Mutations in an antibody Fv modelled against ribonuclease VapC

The target was ribonuclease VapC from Microbacteriaceae: MIIVDTNVWSESLRPQPDQAVLAWLREQHREAHLAVTTVHELQFGVLNMPEGARKESLERAVSRMLVQLAPRVISYDYAAAIAHAELRHHARETGRAISSEDGQILAIAALNGASIATRNVRDFDGFGVPIVNPWEAS

The starting Fv, numbered sequentially along each chain, was: VH: QVQLQQSGAELVKPGASVKLSCKASGYTSPADVMNWVRQRPEQGLEWIGWISLYYGNTQYNEKFKGKATLTTDTSSSTAYMQLSRLTSEDSAVYFCARQVPYPGMAYWGQGTLVTVSA VL: DIVMTQSPATLSVTPGDRVSLSCRASQSVLSSLHWYQQKSHESPRLLIKYASTLDSGIPSRFSGSGSGSDFTLSINSVEPEDVGVYYCQNVYSLPLTFGAGTKLELK

In silico complex, binder last:
């Protein structure tokens, strides 16, 4: 199981996506999952766009993507909340900053024994979850 | 404190399967994973894979896919590793190691010696 | 797979010596590297986590440094009970890989 961060999924929605990232997503198709946090971030990102044809086009693309990915969404449940609290405590003890969104993704990944695919490797490093950067995977 | 008790030594013939156990006692977190590590005679440590203790999700070193199968029984706080189609190259000490939240394999079992002999 | 290369393979020392053990990763692991000690006929023991943080109960004579691909375990005054094999481990990406170990022995 690989929890794929928002920036990796977002790459597939760009006008000129990195072809290595797209190939990586296809290769990992059976293992690729996403935290419910990523659903929130993708939807919020679309809602924040200026009204117009670009927003409408991206809204349809994100909606279709989320329907296809629905069986692979991992919820932030009771156990994830406990794991997230332990993660936040560890971050404070070691002087590390972590955003609420990254903390949720890390907690979900840790709880599921998963790795994280992300471009932002430094934001996730040091929290006990293995990392892969699809931009550098080949 | 987490303590890990592994099952006893195994002497088996080539081609057989063996199921090793690792029972945890003490305080645990839902984010804990159980690692399995092989150490062949006079050699270093090899990571076999891990299993999440809460959901039973697994990660395998590709080298051990098809050889090792990891399972867990949360009601007994026990993790299992089945080794299949054993050969003399599988003769080793097998450790379980519990990774507590952040970080590392902090708690190790005593190891289980598996000897594959014709 | 990330290959972890440890050197030297064996280090012979006198009690009181300051020693340094090297671990090099084949690609950057940032700070996601652990160090373990294994004494004869024992299970490995976690010494240092994330390159530089001592695990609970580890004597302060042990220290770790480095980031990226080059890491060092230091013992500032070796004691006889430090005899054993020291392993580094990549915990940055799967598979989790160990180095071949450095054997610390007394002269």
């Amino acid at each position: 199981m690989i929890i794929v961060d928002t920036n990796v999924w977002s790459e597939s929605l760009r006008p000129q996506p990195d072809q290595a990232v797209l190939a990586w997503l296809r290769e990992q198709h059976r293992e690729a999952h996403l935290a419910v946090t990523t659903v929130h971030e993708l939807q919020f990102g679309v809602l924040n766009m200026p009204e117009g044809a670009r927003k409408e086009s991206l809204e349809r693309a994100v909606s279709r993507m989320l329907v296809q990915l629905a069986p692979r969404v991992i919820s932030y449940d009771y156990a994830a909340a406990i794991a997230h609290a332990e993660l936040r405590h560890h971050a404070r003890e070691t002087g590390r900053a972590i955003s609420s969104e990254d903390g949720q993704i890390l907690a979900i990944a840790a709880l599921n024994g998963a790795s994280i695919a992300t471009r932002n490797v430094r934001d996730f490093d040091g929290f006990g979850v293995p990392i892969v950067n699809p931009w550098e995977a080949s | 404190q987490v303590q890990l008790q592994q099952s006893g030594a195994e002497l088996v013939k080539p081609g057989a399967s063996v199921k090793l156990s690792c029972k945890a006692s003490g305080y645990t977190s839902p984010a804990d994973v159980m690692n399995w590590v092989r150490q062949r005679p006079e050699q270093g440590l090899e990571w076999i894979g891990w299993i999440s203790l809460y959901y039973g999700n697994t990660q395998y070193n590709e080298k051990f896919k098809g050889k090792a199968t990891l399972t867990t029984d949360t009601s007994s706080s026990t993790a299992y590793m089945q080794l299949s189609r054993l050969t003399s190259e599988d003769s080793a000490v097998y450790f379980c190691a519990r990774q507590v939240p952040y970080p590392g394999m902090a708690y190790w079992g005593q190891g289980t010696l598996v000897t594959v002999s014709a | 797979d990330i290959v972890m290369t440890q050197s030297p393979a064996t280090l012979s020392v006198t009690p009181g010596d300051r020693v340094s053990l090297s671990c090099r990763a084949s690609q950057s692991v940032l700070s996601s590297l652990h160090w373990y000690q294994q004494k004869s006929h024992e299970s490995p023991r976690l010494l240092i986590k994330y390159a530089s943080t001592l695990d609970s109960g580890i004597p302060s004579r042990f220290s770790g440094s480095g980031s990226g691909s080059d890491f060092t375990l230091s013992i500032n005054s070796v004691e006889p009970e430090d005899v054993g094999v020291y392993y580094c481990q990549n915990v940055y990406s799967l598979p989790l890989t160990f180095g071949a170990g450095t054997k610390l022995e007394l002269k």

All structures and changes in binding described here were computed, and none was checked by experiment.

In the first round, VH A31I in CDR-H1 made predicted binding stronger. Alanine had reached only target A110, whereas isoleucine also packed against A83, L87 and L111. The larger side chain probably filled out this hydrophobic, helical patch, outweighing losses that included the hydrogen bond from VH Y55 to target D77. This variant became the parent.

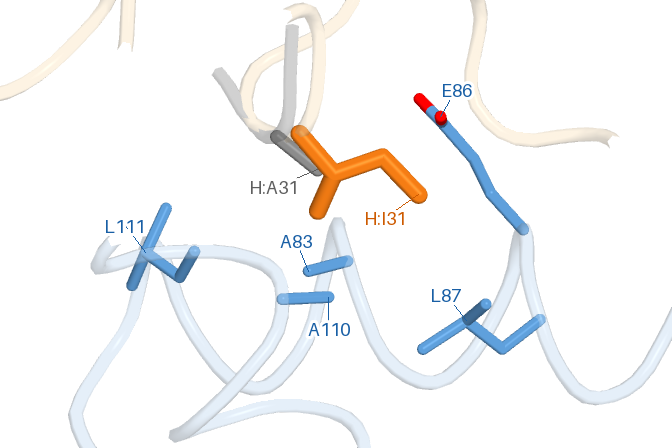
VH A31I beside target A83, E86, L87, A110 and L111, with the old side chain gray, the new one orange and the target's residues blue. Throughout, dashed lines are the polar contacts of just the one model drawn; the text follows the consensus of the predictions, so the two can differ.

Round 2 combined VH Y55K with VL S32E and gave a better predicted binder. In CDR-H2, lysine lay against target L111 and N112, as tyrosine had. In CDR-L1, serine had hydrogen bonded to target D125, while glutamate packed against that residue and bonded to the backbone of G126. The backbone bond may have offset the cost of bringing two acids together, but the mutations' contributions could not be separated. Both were carried forward.

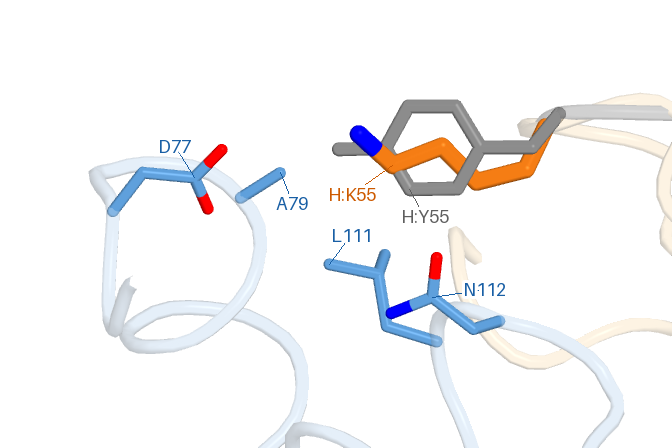
VH Y55K with target D77, A79, L111 and N112.

With VH I31L/K55L in round 3, predicted binding was weaker. VH L31 kept the contacts with target A83, L87 and A110 and added E86, and VH L55 still met target L111 and N112. Neighbouring VH P30 lost touch with target A83. Such similar contacts did little to explain the decline, which may have reflected altered branching at position 31 or the lost charge at 55. The parent was retained.

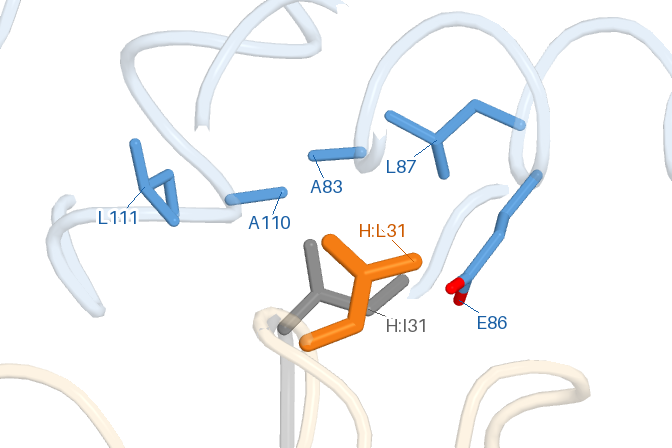
VH I31L among target A83, E86, L87, A110 and L111.

Round 4 paired VH P101I with VL L94I and left predicted binding essentially unchanged. In CDR-H3, isoleucine rested on target E86, which proline had only grazed, although a nonpolar side chain offers little to a carboxylate. In CDR-L3, isoleucine took over leucine's packing on target P130. Neither mutation was kept.

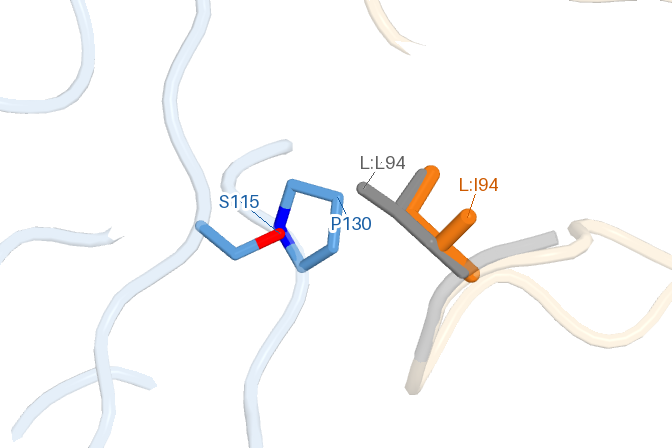
VL L94I next to target S115 and P130.

VH S52K/Y102F, in round 5, produced a much poorer predicted binder. In the parent, VH S52 in CDR-H2 hydrogen bonded to the backbone of target L111. Lysine bonded to the A110 backbone instead and spread over L111, N112 and G113, while VH N57 lost both its hydrogen bonds to target N112. In CDR-H3, phenylalanine kept the contact with target H90 and added E86. The long lysine may have disrupted a close polar fit, and the pair was discarded.

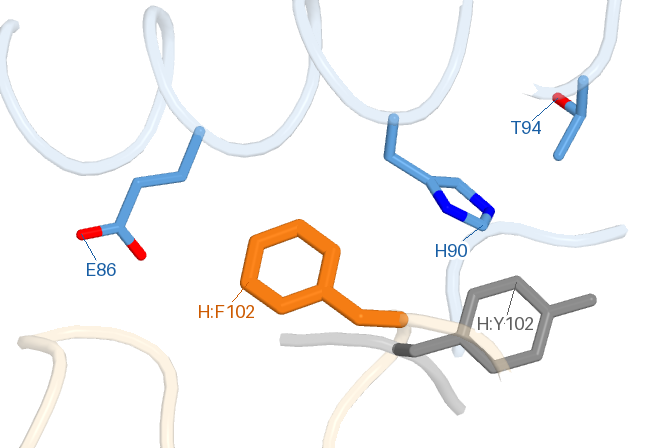
VH Y102F near target E86, H90 and T94.

Round 6 introduced VH P103E and VL E32F, and predicted binding became far weaker. The CDR-H3 proline had only brushed target H90, and its replacement made no consistent contact. VL F32 packed on target D125 and I131, but its ring could not reproduce the hydrogen bond to G126. VH Q99 also lost its bond to the target G128 backbone, and VL Y92 its packing on I131. The fit along this target loop seemed to have suffered, and the parent stood.

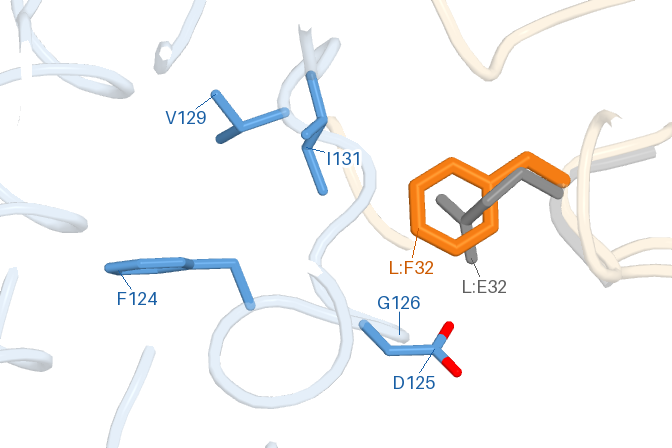
VL E32F with target F124, D125, G126, V129 and I131.

VH P101T alone, in round 7, made no appreciable difference to predicted binding. Threonine packed against target E86 and hydrogen bonded to it, where proline had scarcely made contact. A new bond to a carboxylate may do little more than replace one with water. The mutation was not adopted in this round.

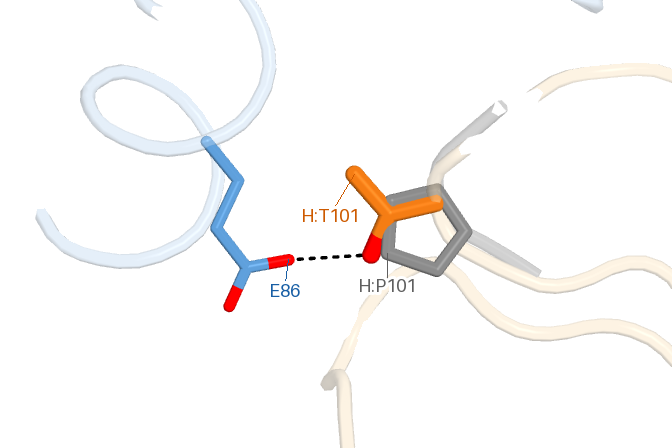
VH P101T beside target E86.

In round 8, VH S52N with VL V91F was a far poorer predicted binder. Asparagine kept serine's bond to the target L111 backbone and added one to A110. In CDR-L3, phenylalanine covered target G128 and P130, where valine had only skimmed P130. However, VH N57 again lost both bonds to target N112. This repetition suggested that larger residues at VH 52 disturbed their neighbour, though VL F91 could also have contributed. Both mutations were dropped.

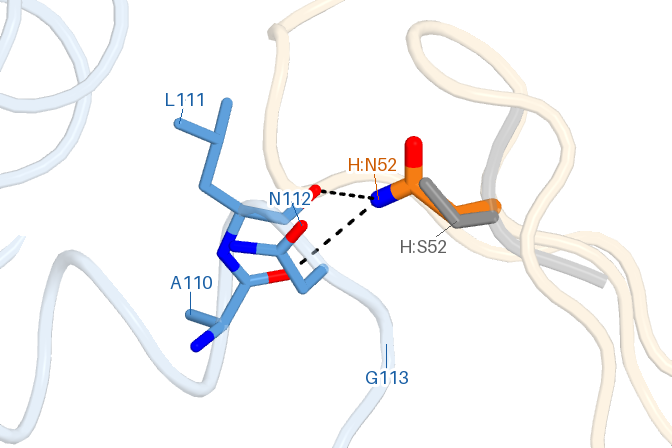
VH S52N alongside target A110, L111, N112 and G113.

Round 9 tested VL Y50I in CDR-L2, which weakened predicted binding. Isoleucine preserved the packing on target G126 but lost tyrosine's hydrogen bond to the G128 backbone. Glycines leave their backbone accessible, so a side chain with both reach and a polar tip probably suited this loop. Tyrosine was retained.

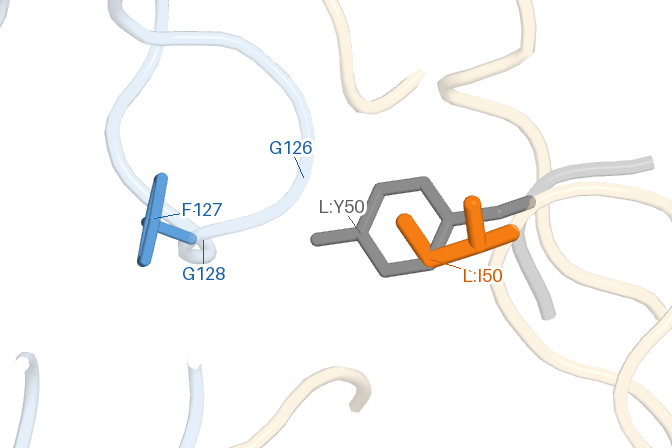
VL Y50I by target G126, F127 and G128.

After VH Y54I in round 10, predicted binding was about the same. The CDR-H2 tyrosine had packed on target A79 and L111, whereas isoleucine had no lasting contact, and VH P30 now touched target E86. The ring's packing therefore appeared dispensable or easily compensated. The parent did not change.

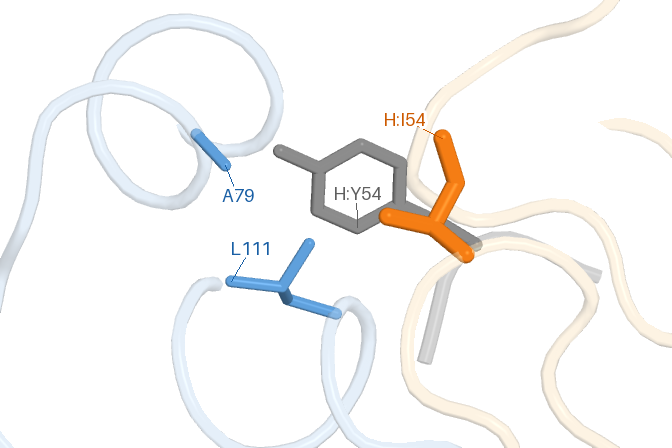
VH Y54I with target A79 and L111.

Round 11, VH S29R/Y54R, yielded a poorer predicted binder. In CDR-H1, serine's hydrogen bond to target E86 gave way to packing and a salt bridge, while VH R54 hardly reached target A79 and L111. Since losing the ring had been tolerated in round 10, the cost may have come from placing a charge by that nonpolar patch or from confining the flexible VH R29. The pair was set aside.

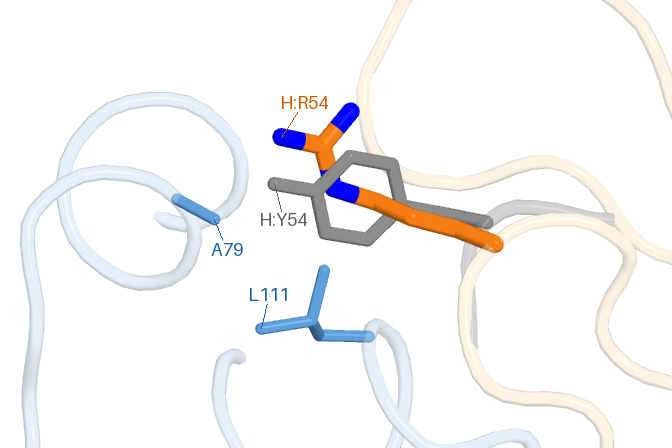
VH Y54R near target A79 and L111.

In round 12, VH Y102F on its own left predicted binding much as it was. Phenylalanine stayed against target H90 and also met L87, suggesting that the hydroxyl was unnecessary. This pointed to VH S52K as the likelier source of the large decline in round 5. The parent kept its tyrosine.

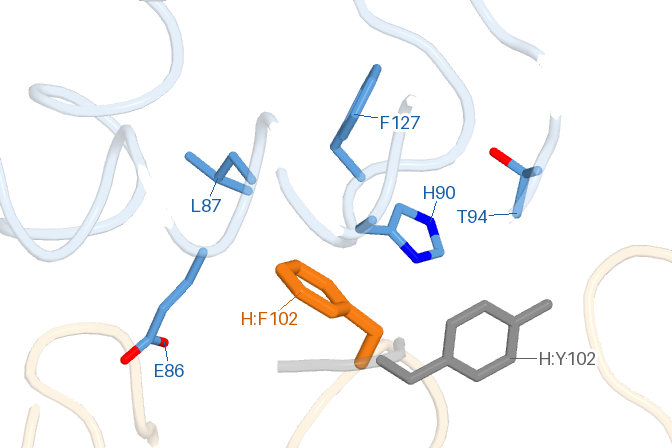
VH Y102F amid target E86, L87, H90, T94 and F127.

With VH S52D and VL L30E in round 13, predicted binding was much weaker. The complex could not be modelled with confidence, so the new contacts were unknown. In the parent, VH S52 bonded to the target L111 backbone, and VL L30 in CDR-L1 packed on target V121 and D125. Carboxylates could plausibly have been unfavorable beside both backbone carbonyls and D125. Neither was carried forward.

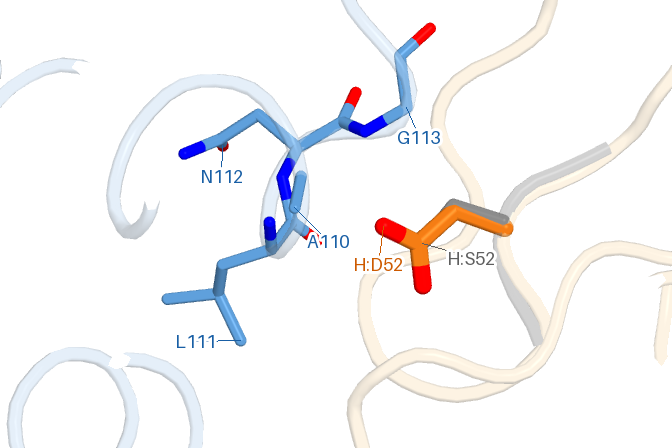
VH S52D, laid onto the parent's pose, with target A110, L111, N112 and G113.

Round 14 brought together VH P101T/P103E, and predicted binding was stronger. VH T101 now packed on target A110 and G128, away from the E86 that proline had grazed. VH E103 had no stable contact, whereas proline had lightly touched target H90. Between them, VH Y102 gained a backbone-to-backbone hydrogen bond with target F127, although VH Q99 lost its bond to G128. As VH P101T alone had been neutral, replacing both prolines may have let CDR-H3 settle differently against the target. This variant became the parent.

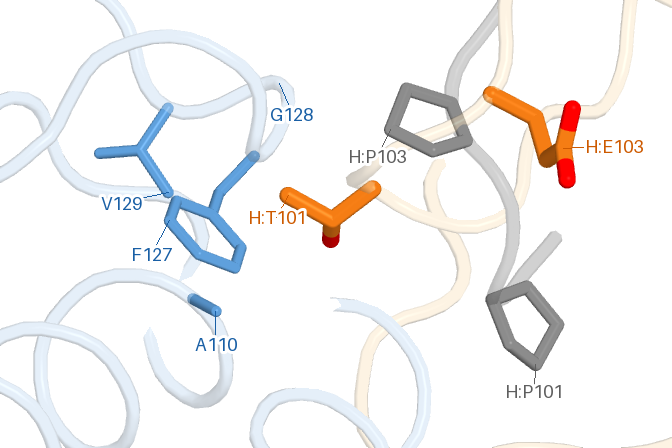
VH P101T/P103E with target A110, F127, G128 and V129, the old binder laid onto the new pose.

VH Y102W with VL Y50I, in round 15, was a poorer predicted binder. Tryptophan kept the packing on target H90 and F127 and added L87, but the backbone bond to F127 disappeared, as did the contacts of VH I31 with L87 and VH T101 with G128. VL I50 again lacked the bond to target G128. Because VL Y50I had been unfavorable alone, tryptophan's own effect remained uncertain. The parent was retained.

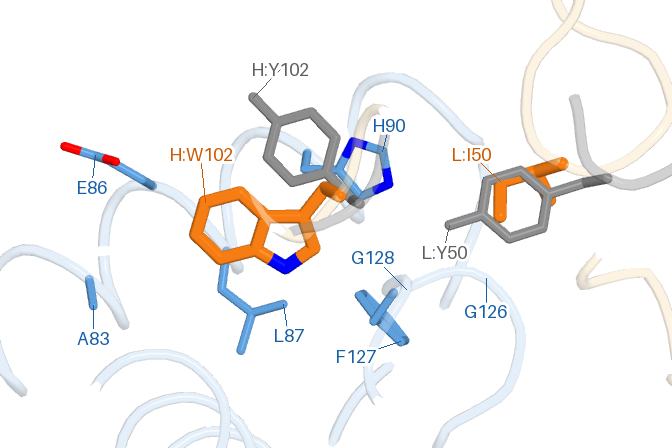
VH Y102W and VL Y50I with target A83, E86, L87, H90, G126, F127 and G128.

Round 16 combined VH S52A with VL E32Y, and predicted binding was far weaker. Alanine touched target N112 but could not make serine's bond to L111. Tyrosine, like glutamate, packed on target D125 and bonded to the G126 backbone, and it added a bond to the F124 backbone and packing on G126 and I131. VH K55 gained a salt bridge with target D77. However, VH Y102 lost its backbone bond to target F127, and VL L30 its contacts with R122 and D125. Either the missing hydroxyl or the bulky ring could have been responsible, and both mutations were discarded.

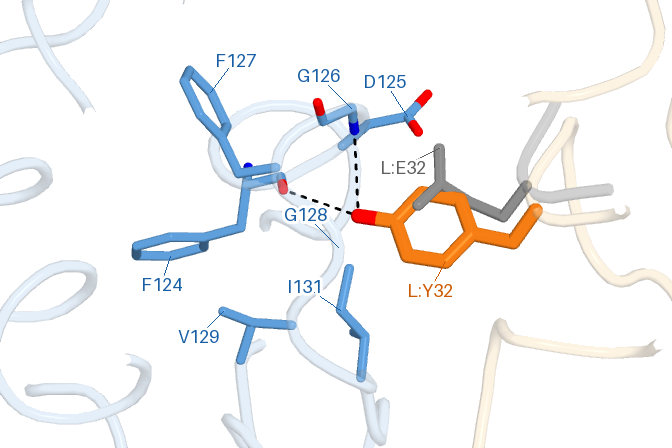
VL E32Y with target F124, D125, G126, F127, G128, V129 and I131.

The best design was thus that of round 14, with VH A31I/Y55K/P101T/P103E and VL S32E. It was a far better predicted binder than the starting Fv, and its interface was modelled with confidence.

Its sequence was: VH: QVQLQQSGAELVKPGASVKLSCKASGYTSPIDVMNWVRQRPEQGLEWIGWISLYKGNTQYNEKFKGKATLTTDTSSSTAYMQLSRLTSEDSAVYFCARQVTYEGMAYWGQGTLVTVSA VL: DIVMTQSPATLSVTPGDRVSLSCRASQSVLSELHWYQQKSHESPRLLIKYASTLDSGIPSRFSGSGSGSDFTLSINSVEPEDVGVYYCQNVYSLPLTFGAGTKLELK

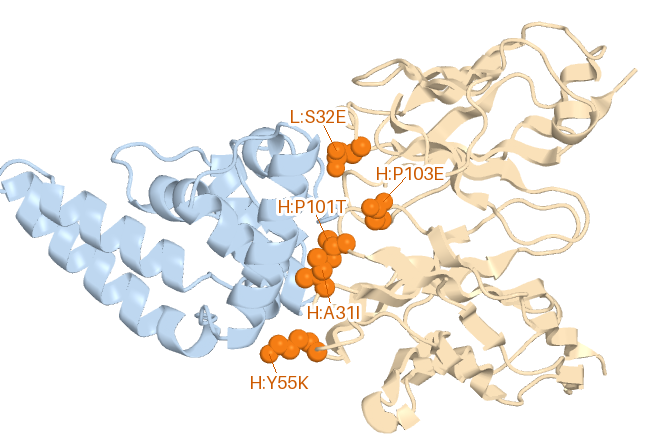
The final complex, with the target pale blue, the binder pale orange and the side chains that differ from the start as orange spheres.

Overall, the predictions favored hydrophobic packing on the target's helices together with hydrogen bonds to its backbone. Isoleucine at VH 31 suited target A83, L87 and A110, and either tyrosine or phenylalanine at VH 102 suited H90. Around target L111 to G113, the favored arrangement was a small hydroxyl at VH 52, supported by VH W50, K55, N57 and Q59. Along target D125 to I131, it was tyrosine at VL 50, glutamate at VL 32, packing from VL L30, Y92 and L94, and a CDR-H3 with T101 and E103 in place of its prolines.

The predictions argued against removing the polar tip at VL 50. They also disfavored replacing VH S52 or putting an aromatic ring at VL 32, although those changes were seen only in pairs. Extra contacts with target E86, even a salt bridge, brought no predicted gain in the variants that made them.